# Side-chain replacements in a minibinder against immunity protein Imm6

Target, Imm6 from Bacillota: MNQFDNLSVDAKVTYLLSLTELIISNISNSEGYDVAVESIEKCWEWVKFKNIEPHNLYHYLENMDENDVMTYMQIEDDKKRESVWICIGNALAYTIWEAYQYNKEKYLPQTIESVDYNTIESFITNFDQVYLDNVLADKLLNYLEIKYSKDSNEQVDINLIKTYIIEIVEK

Starting 75-residue minibinder: MKRLLKLYALYPQILKIIEKVLKKFPKSGDAEIFLYEVEDVVEDAEKKPLSFFEVLAAVKKKYRNILKKKKKKKK

Folding the sequences together gives this model.
Amino acid sequence: MNQFDNLSVDAKVTYLLSLTELIISNISNSEGYDVAVESIEKCWEWVKFKNIEPHNLYHYLENMDENDVMTYMQIEDDKKRESVWICIGNALAYTIWEAYQYNKEKYLPQTIESVDYNTIESFITNFDQVYLDNVLADKLLNYLEIKYSKDSNEQVDINLIKTYIIEIVEK
Amino acid sequence: MKRLLKLYALYPQILKIIEKVLKKFPKSGDAEIFLYEVEDVVEDAEKKPLSFFEVLAAVKKKYRNILKKKKKKKK
């Protein structure tokens, strides 16, 4: 069992979202940037309040208007920016999967039903292609495992985690 | 979650896209090329740590490209 699997649900999602925020500005000039930002903001809202229906999160990943992360990733023509989109898509897909589990829903969209270990492994691989400080993700993972393991009763303090990230980025 | 369920989830969504191509391009060499391209994507997914989201996006990209070819009728 790897360290990620040992995190609480909220810590797992917080880990992915926090790392995504470090690299999302790389696509600030790409088509669909506003959708990417909004999707991540909605994922944070779900972590904090558990108040968003999973199908409303799923709408950001795939929708009939093709105004979604799936589509904007397909049309991205830069390898670095494509890796950012892959991170966003995997973080979003994982959050949606957890949201369906939280609601104890029996039937998931196939794209979400297929979320597995490769979702996380692909996220990390692509994050490392964009963010050149390759120890930051490990430091954050260690911090979260100590404080927010799945055996912990601690509620995730997102502001404290963001403060920790700022400290390890600035040194 | 393990491998067998992942394979079945992969095939149904991709099969629907293949169905659309076969309806739009009956008896077409372009449809055959598309099928080879999809097979390549699926084979790559067995060798790399690709999420299903990425595999589906790659197949949809191939579908988008064949639709562009249909619009360019020069003959």

In the starting complex, the binder's helix 4 lay against target M70, M73, Q74, I86 and G89. The loop before it reached target N90, N118, T119 and E121, and the start of helix 2 met target Q110 and T111. All structures and binding outcomes here are model outputs, not measurements. Each design was compared with its parent, the best design up to that point.

## The N-terminus and helices 2 and 3

M1→S replaced the binder's first residue, which had no stable contact with Imm6. Predicted recognition of the target was poorer than in the parent. Serine made no contact either. Hydrogen bonds from binder Q13 to target T111 and from the binder's L50 backbone to target N118 disappeared, with no evident link to the replacement.

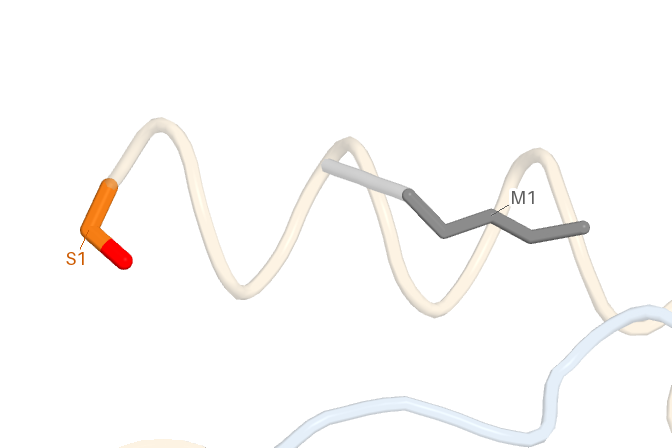
M1→S with the old binder overlaid on the new pose and no target residue in range; close-ups show old side chains gray, new ones orange and target residues blue. In every panel, a dashed line is a polar contact in that particular model; some don't hold up in repeat predictions, and the text doesn't count them.

P12→K replaced a helix 2 proline that rested against target Q110. Predicted binding deteriorated, and the model could not place the lysine reliably. Proline's compact, rigid ring may suit the start of this helix better than a long, flexible side chain.

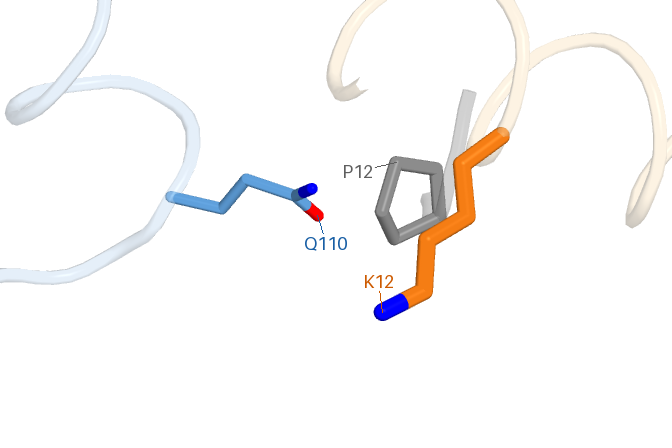
P12→K beside target Q110.

A45→K changed a helix 3 alanine that lay clear of the target. The modelled complex seemed about as tightly bound as the parent. Lysine also stayed clear, which probably explains the tolerance.

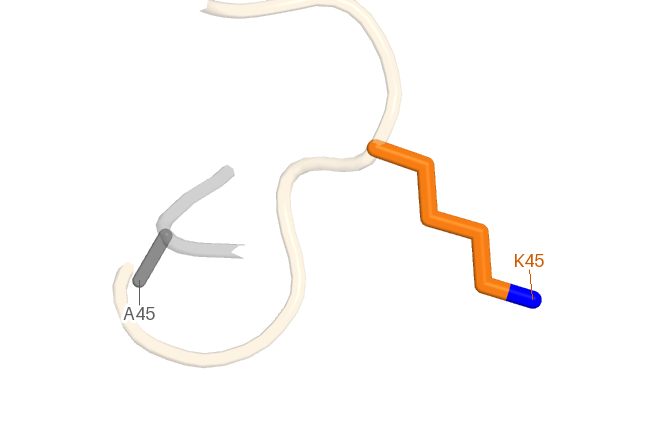
A45→K with the old binder overlaid on the new pose and no target residue in range.

## Helix 4 and the loop before it

K24→E/K60→E/K62→Q removed three binder lysines, of which only K60 engaged Imm6, through a salt bridge to target E62. Binding was predicted to weaken. Binder E60 hydrogen-bonded to target Q74 but put a negative charge near target E62. Repulsion is a plausible cause, although the replacements were not tested separately.

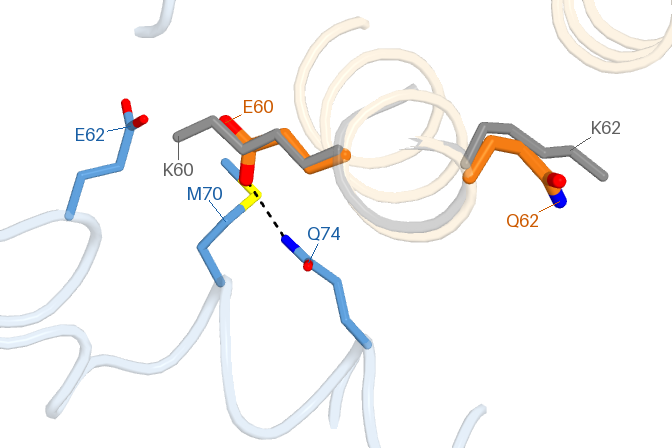
K60→E and K62→Q with target E62, M70 and Q74.

M1→S/D40→K/F53→L combined two positions outside the interface with a helix 4 phenylalanine that sat against target L61, M70, M73 and G89. According to the model, this likely enhanced binding, and the design became the parent. Binder L53 kept target L61, M70 and G89 and reached N90 and T111, while binder A57 now covered target M73 and binder K60 met target Q74. A smaller hydrophobic side chain may have let the helix settle better. M1→S alone had been unfavorable, but the contributions of D40→K and F53→L could not be separated.

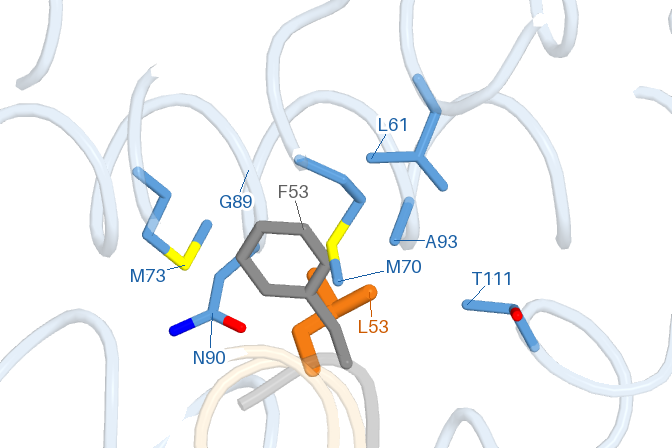
F53→L among target L61, M70, M73, G89, N90, A93 and T111.

L53→I swapped that new leucine, with its contacts around target M70 and G89, for its isomer. Predicted recognition was about equal to the parent's, so leucine stayed. Isoleucine touched target L61, M70, M73 and A93, while binder Q13 lost its hydrogen bonds to target Q110 and binder K61 its bond to the target's E76 backbone. The patch apparently accepted either shape at this size.

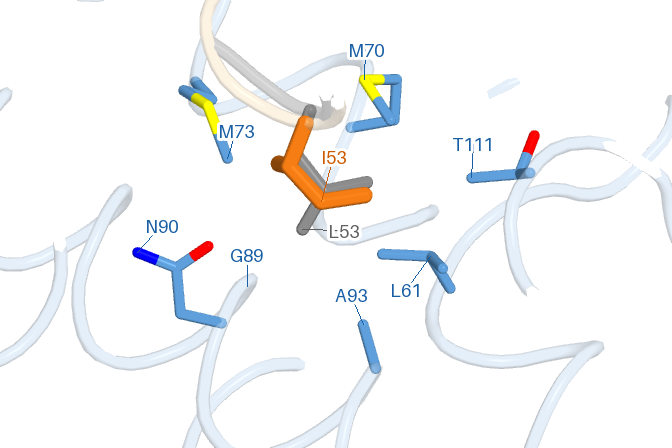
L53→I among target L61, M70, M73, G89, N90, A93 and T111.

L50→M changed a binder loop residue that only grazed target N118. Predicted binding improved, and the replacement was carried forward. Methionine merely brushed target N118 and S122, but binder S51 regained contact with target T119, and binder K61 switched its salt bridge from target D77 to E82. Some contacts were also lost, so the gain may reflect a subtle reseating of the binder.

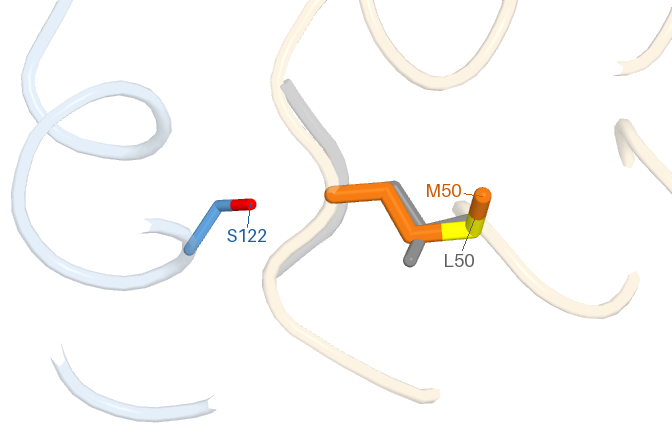
L50→M near target S122.

P12→F/P49→E/M50→L replaced the binder prolines lying against target Q110 and E121, and reverted the methionine near target N118 and S122. The modelled complex seemed far more loosely bound, and none of the new side chains could be placed with confidence. Losing both prolines may have loosened the backbone, and binder E49 could have repelled target E121. The cost could not be assigned to any one replacement.

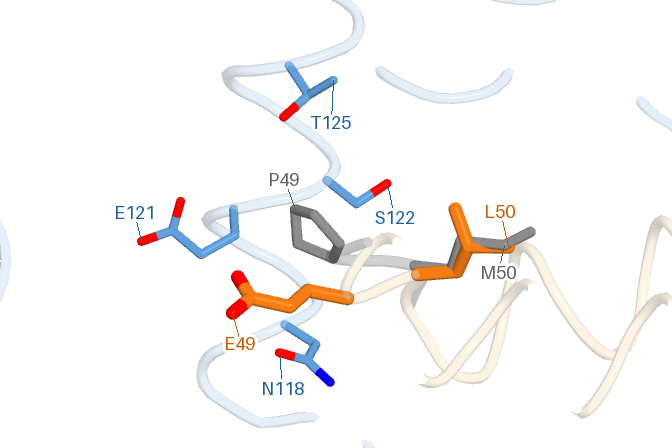
P49→E and M50→L with target N118, E121, S122 and T125.

## Helix 1 and the target's M70–I75 stretch

L4→P altered a helix 1 leucine with no lasting target contact. In the prediction, binding persisted essentially unchanged, and the parent stayed. Proline made no contact either, though the salt bridge from binder K61 to target E82 dropped out. Proline disrupts helices, but that probably mattered little so close to the terminus.

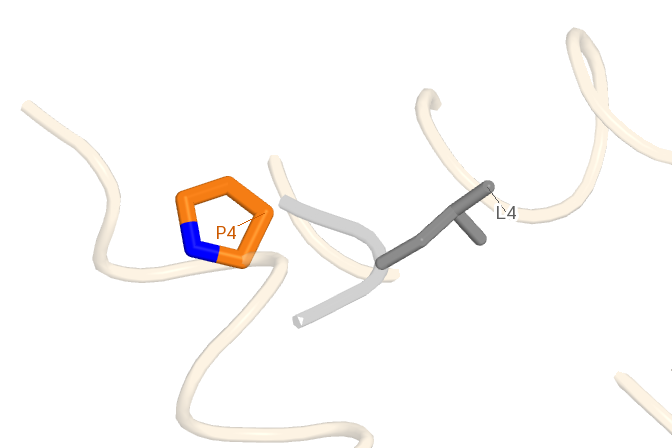
L4→P with the old binder overlaid on the new pose and no target residue in range.

L53→A shortened the binder leucine that by now lay against target M70, M73 and G89. The model indicated that this likely diminished binding greatly. Alanine reached only M70, and neighboring binder L56 lost its own contact with that methionine. Since leucine and isoleucine had performed alike, alanine was probably too small to fill the patch.

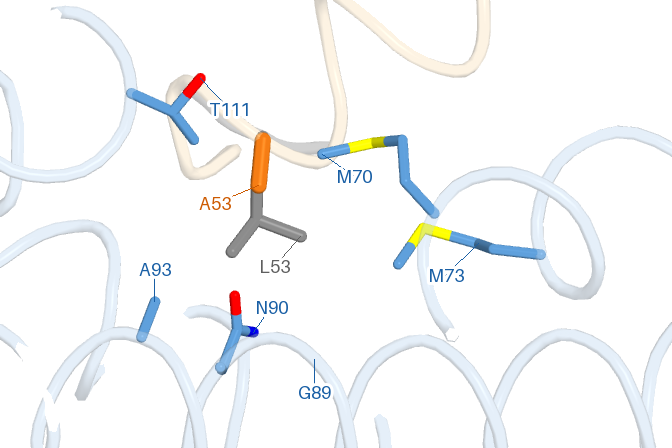
L53→A among target M70, M73, G89, N90, A93 and T111.

R64→G removed a helix 4 arginine that hydrogen-bonded to target Q74 and leaned on I75. Predicted recognition was poorer than in the parent. Glycine made no stable contact, and binder L53 shifted from target M73 toward L61 and T111. The likely costs were the missing arginine contacts and glycine's weak preference for helices.

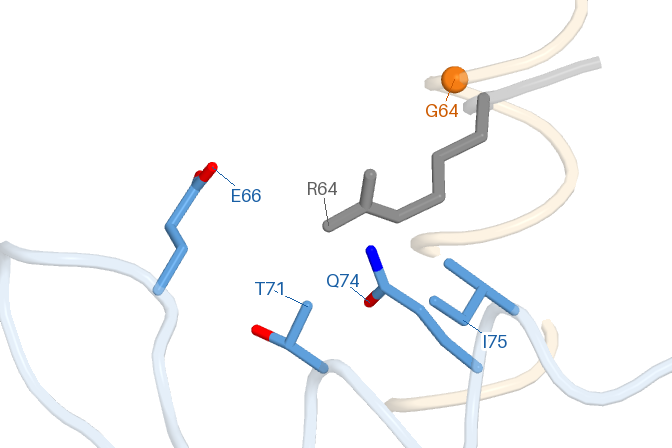
R64→G with target E66, T71, Q74 and I75.

R64→P replaced the same arginine beside target Q74 and I75. Predicted binding deteriorated sharply. Proline likewise offered the target nothing, and binder L53 shifted in the same way. Its larger penalty may have come from distorting helix 4, since proline lacks the backbone NH that a helix needs.

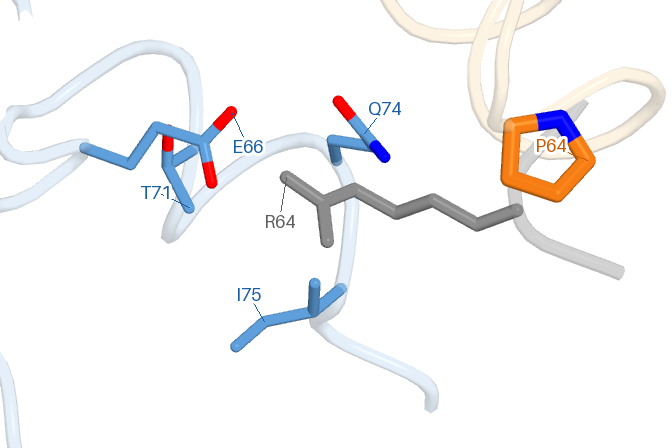
R64→P with target E66, T71, Q74 and I75.

## The binder's loops and the target's Q110–S122 region

F25→L changed a binder loop residue that made no regular contact with Imm6. The modelled complex seemed more tightly bound, and this became the parent. Leucine also stayed off the target, but binder Y11 gained hydrogen bonds to target D116 and N118, while binder Q13 lost one to Q110. The effect was presumably indirect, perhaps through the binder's internal packing.

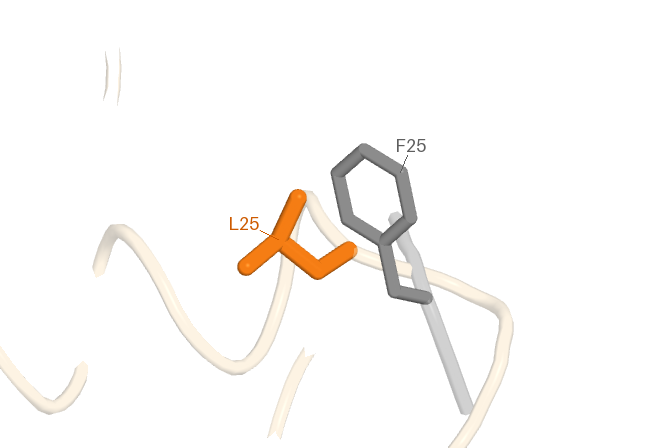
F25→L, with no target residue in range.

Q13→V/S51→P/F52→Y changed three interface residues. Binder Q13 had touched target Q110 and hydrogen-bonded to S114, binder S51 had bonded to target N90 and touched T119, and binder F52 had covered target T111 and S114. Binding was predicted to weaken greatly. All three new residues still touched the target, but valine and proline could not make the old side-chain hydrogen bonds. Binder Y11 also lost its bonds, and binder P49 left target E121. A new bond from binder E54 to target N90 apparently did not compensate, though no single replacement could be blamed.

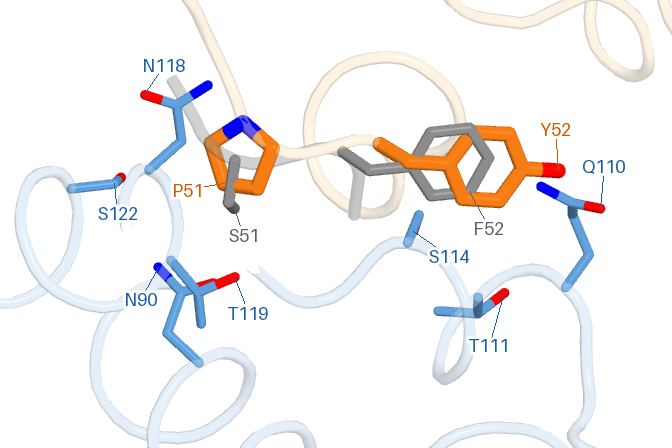
S51→P and F52→Y with target N90, Q110, T111, S114, N118, T119 and S122.

## The surface around target E82, and the N-terminus

K61→E reversed the charge of a helix 4 lysine that lay against target Q74, hydrogen-bonded to the E76 backbone and formed a salt bridge with E82. By the model's account, this likely diminished binding severely. The glutamate's position was uncertain, but repulsion from target E76, D77 and E82 would be a natural explanation.

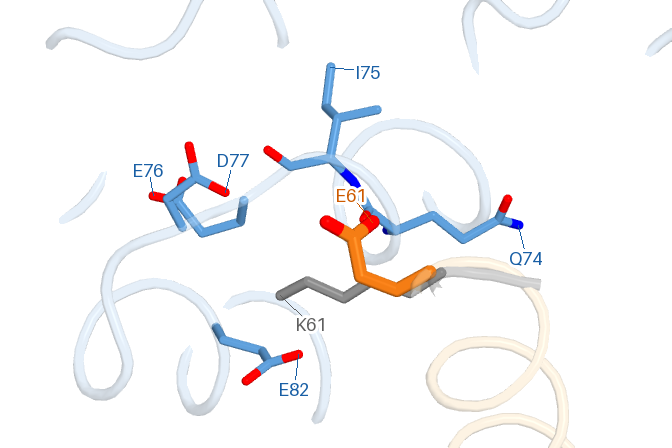
K61→E overlaid on the parent's pose, with target Q74, I75, E76, D77 and E82.

A57→E replaced a helix 4 alanine resting on target M73. Predicted recognition was far poorer than in the parent. Glutamate touched target M73 and Q74 but brought its charge close to E82, and binder Y11 lost its hydrogen bonds. Repulsion, perhaps with crowding, was the likely cause.

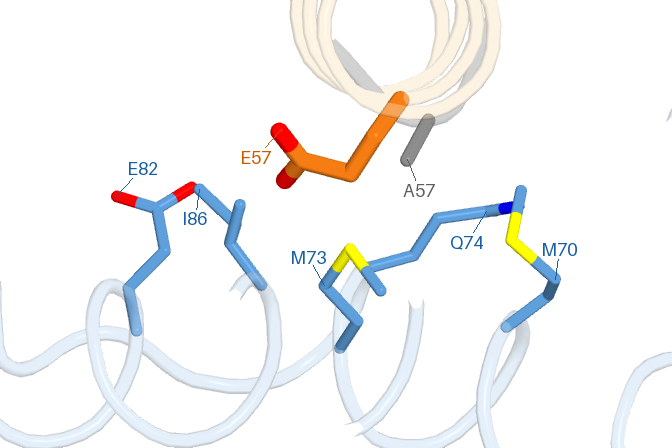
A57→E among target M70, M73, Q74, E82 and I86.

K2→Y changed a helix 1 lysine that was not engaged with the target. Predicted binding remained comparable, so the parent was kept. Tyrosine found no partner on Imm6, and the loss of binder Y11's bond to target D116 had little apparent effect.

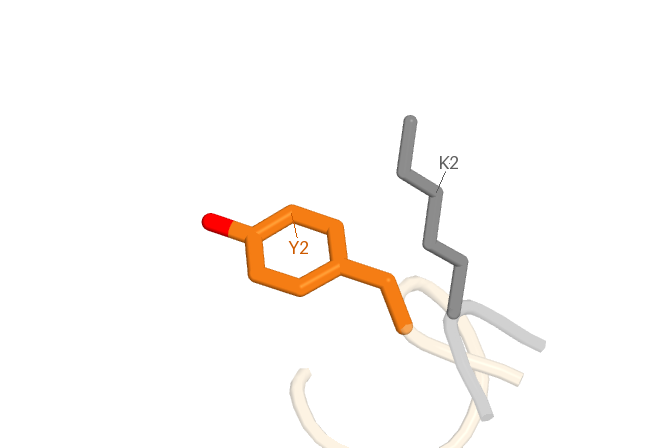
K2→Y, with no target residue in range.

## What Imm6 wants from a binder

The best design carried M1→S/F25→L/D40→K/L50→M/F53→L. It had a confidently modelled interface and was predicted to bind far better than the start.

Final sequence: SKRLLKLYALYPQILKIIEKVLKKLPKSGDAEIFLYEVEKVVEDAEKKPMSFLEVLAAVKKKYRNILKKKKKKKK

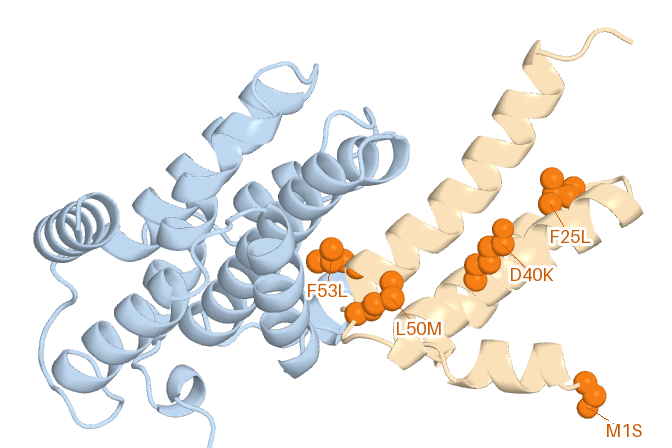
The final complex, with the target pale blue, the binder pale orange and side chains that differ from the start as orange spheres.

The predictions favor a hydrophobic center on helix 4, with leucine or isoleucine at binder position 53 against target M70 and M73, supported by binder L56 and a small, uncharged A57. Beside it they favor long, basic side chains: binder K61 for target E76 and E82, and binder R64 for target Q74, I75 and E66, with which it formed a salt bridge in the final model. Binder K60 lay against target Q74, though it was only replaced in combination.

Across the rest of the site, the favored design used hydrogen-bonding side chains, pairing binder Y11 with target D116 and N118, Q13 with S114, S51 with N90, and E54 with S122. Binder F52 covered target T111 and S114. The predictions also prefer keeping P12, methionine over leucine at 50 and, for less clear reasons, leucine over phenylalanine at 25.

They argue against acidic residues at binder positions 57 and 61 and probably 60, alanine at 53, glycine or proline at 64, and trading away the polar side chains at 13 and 51 together.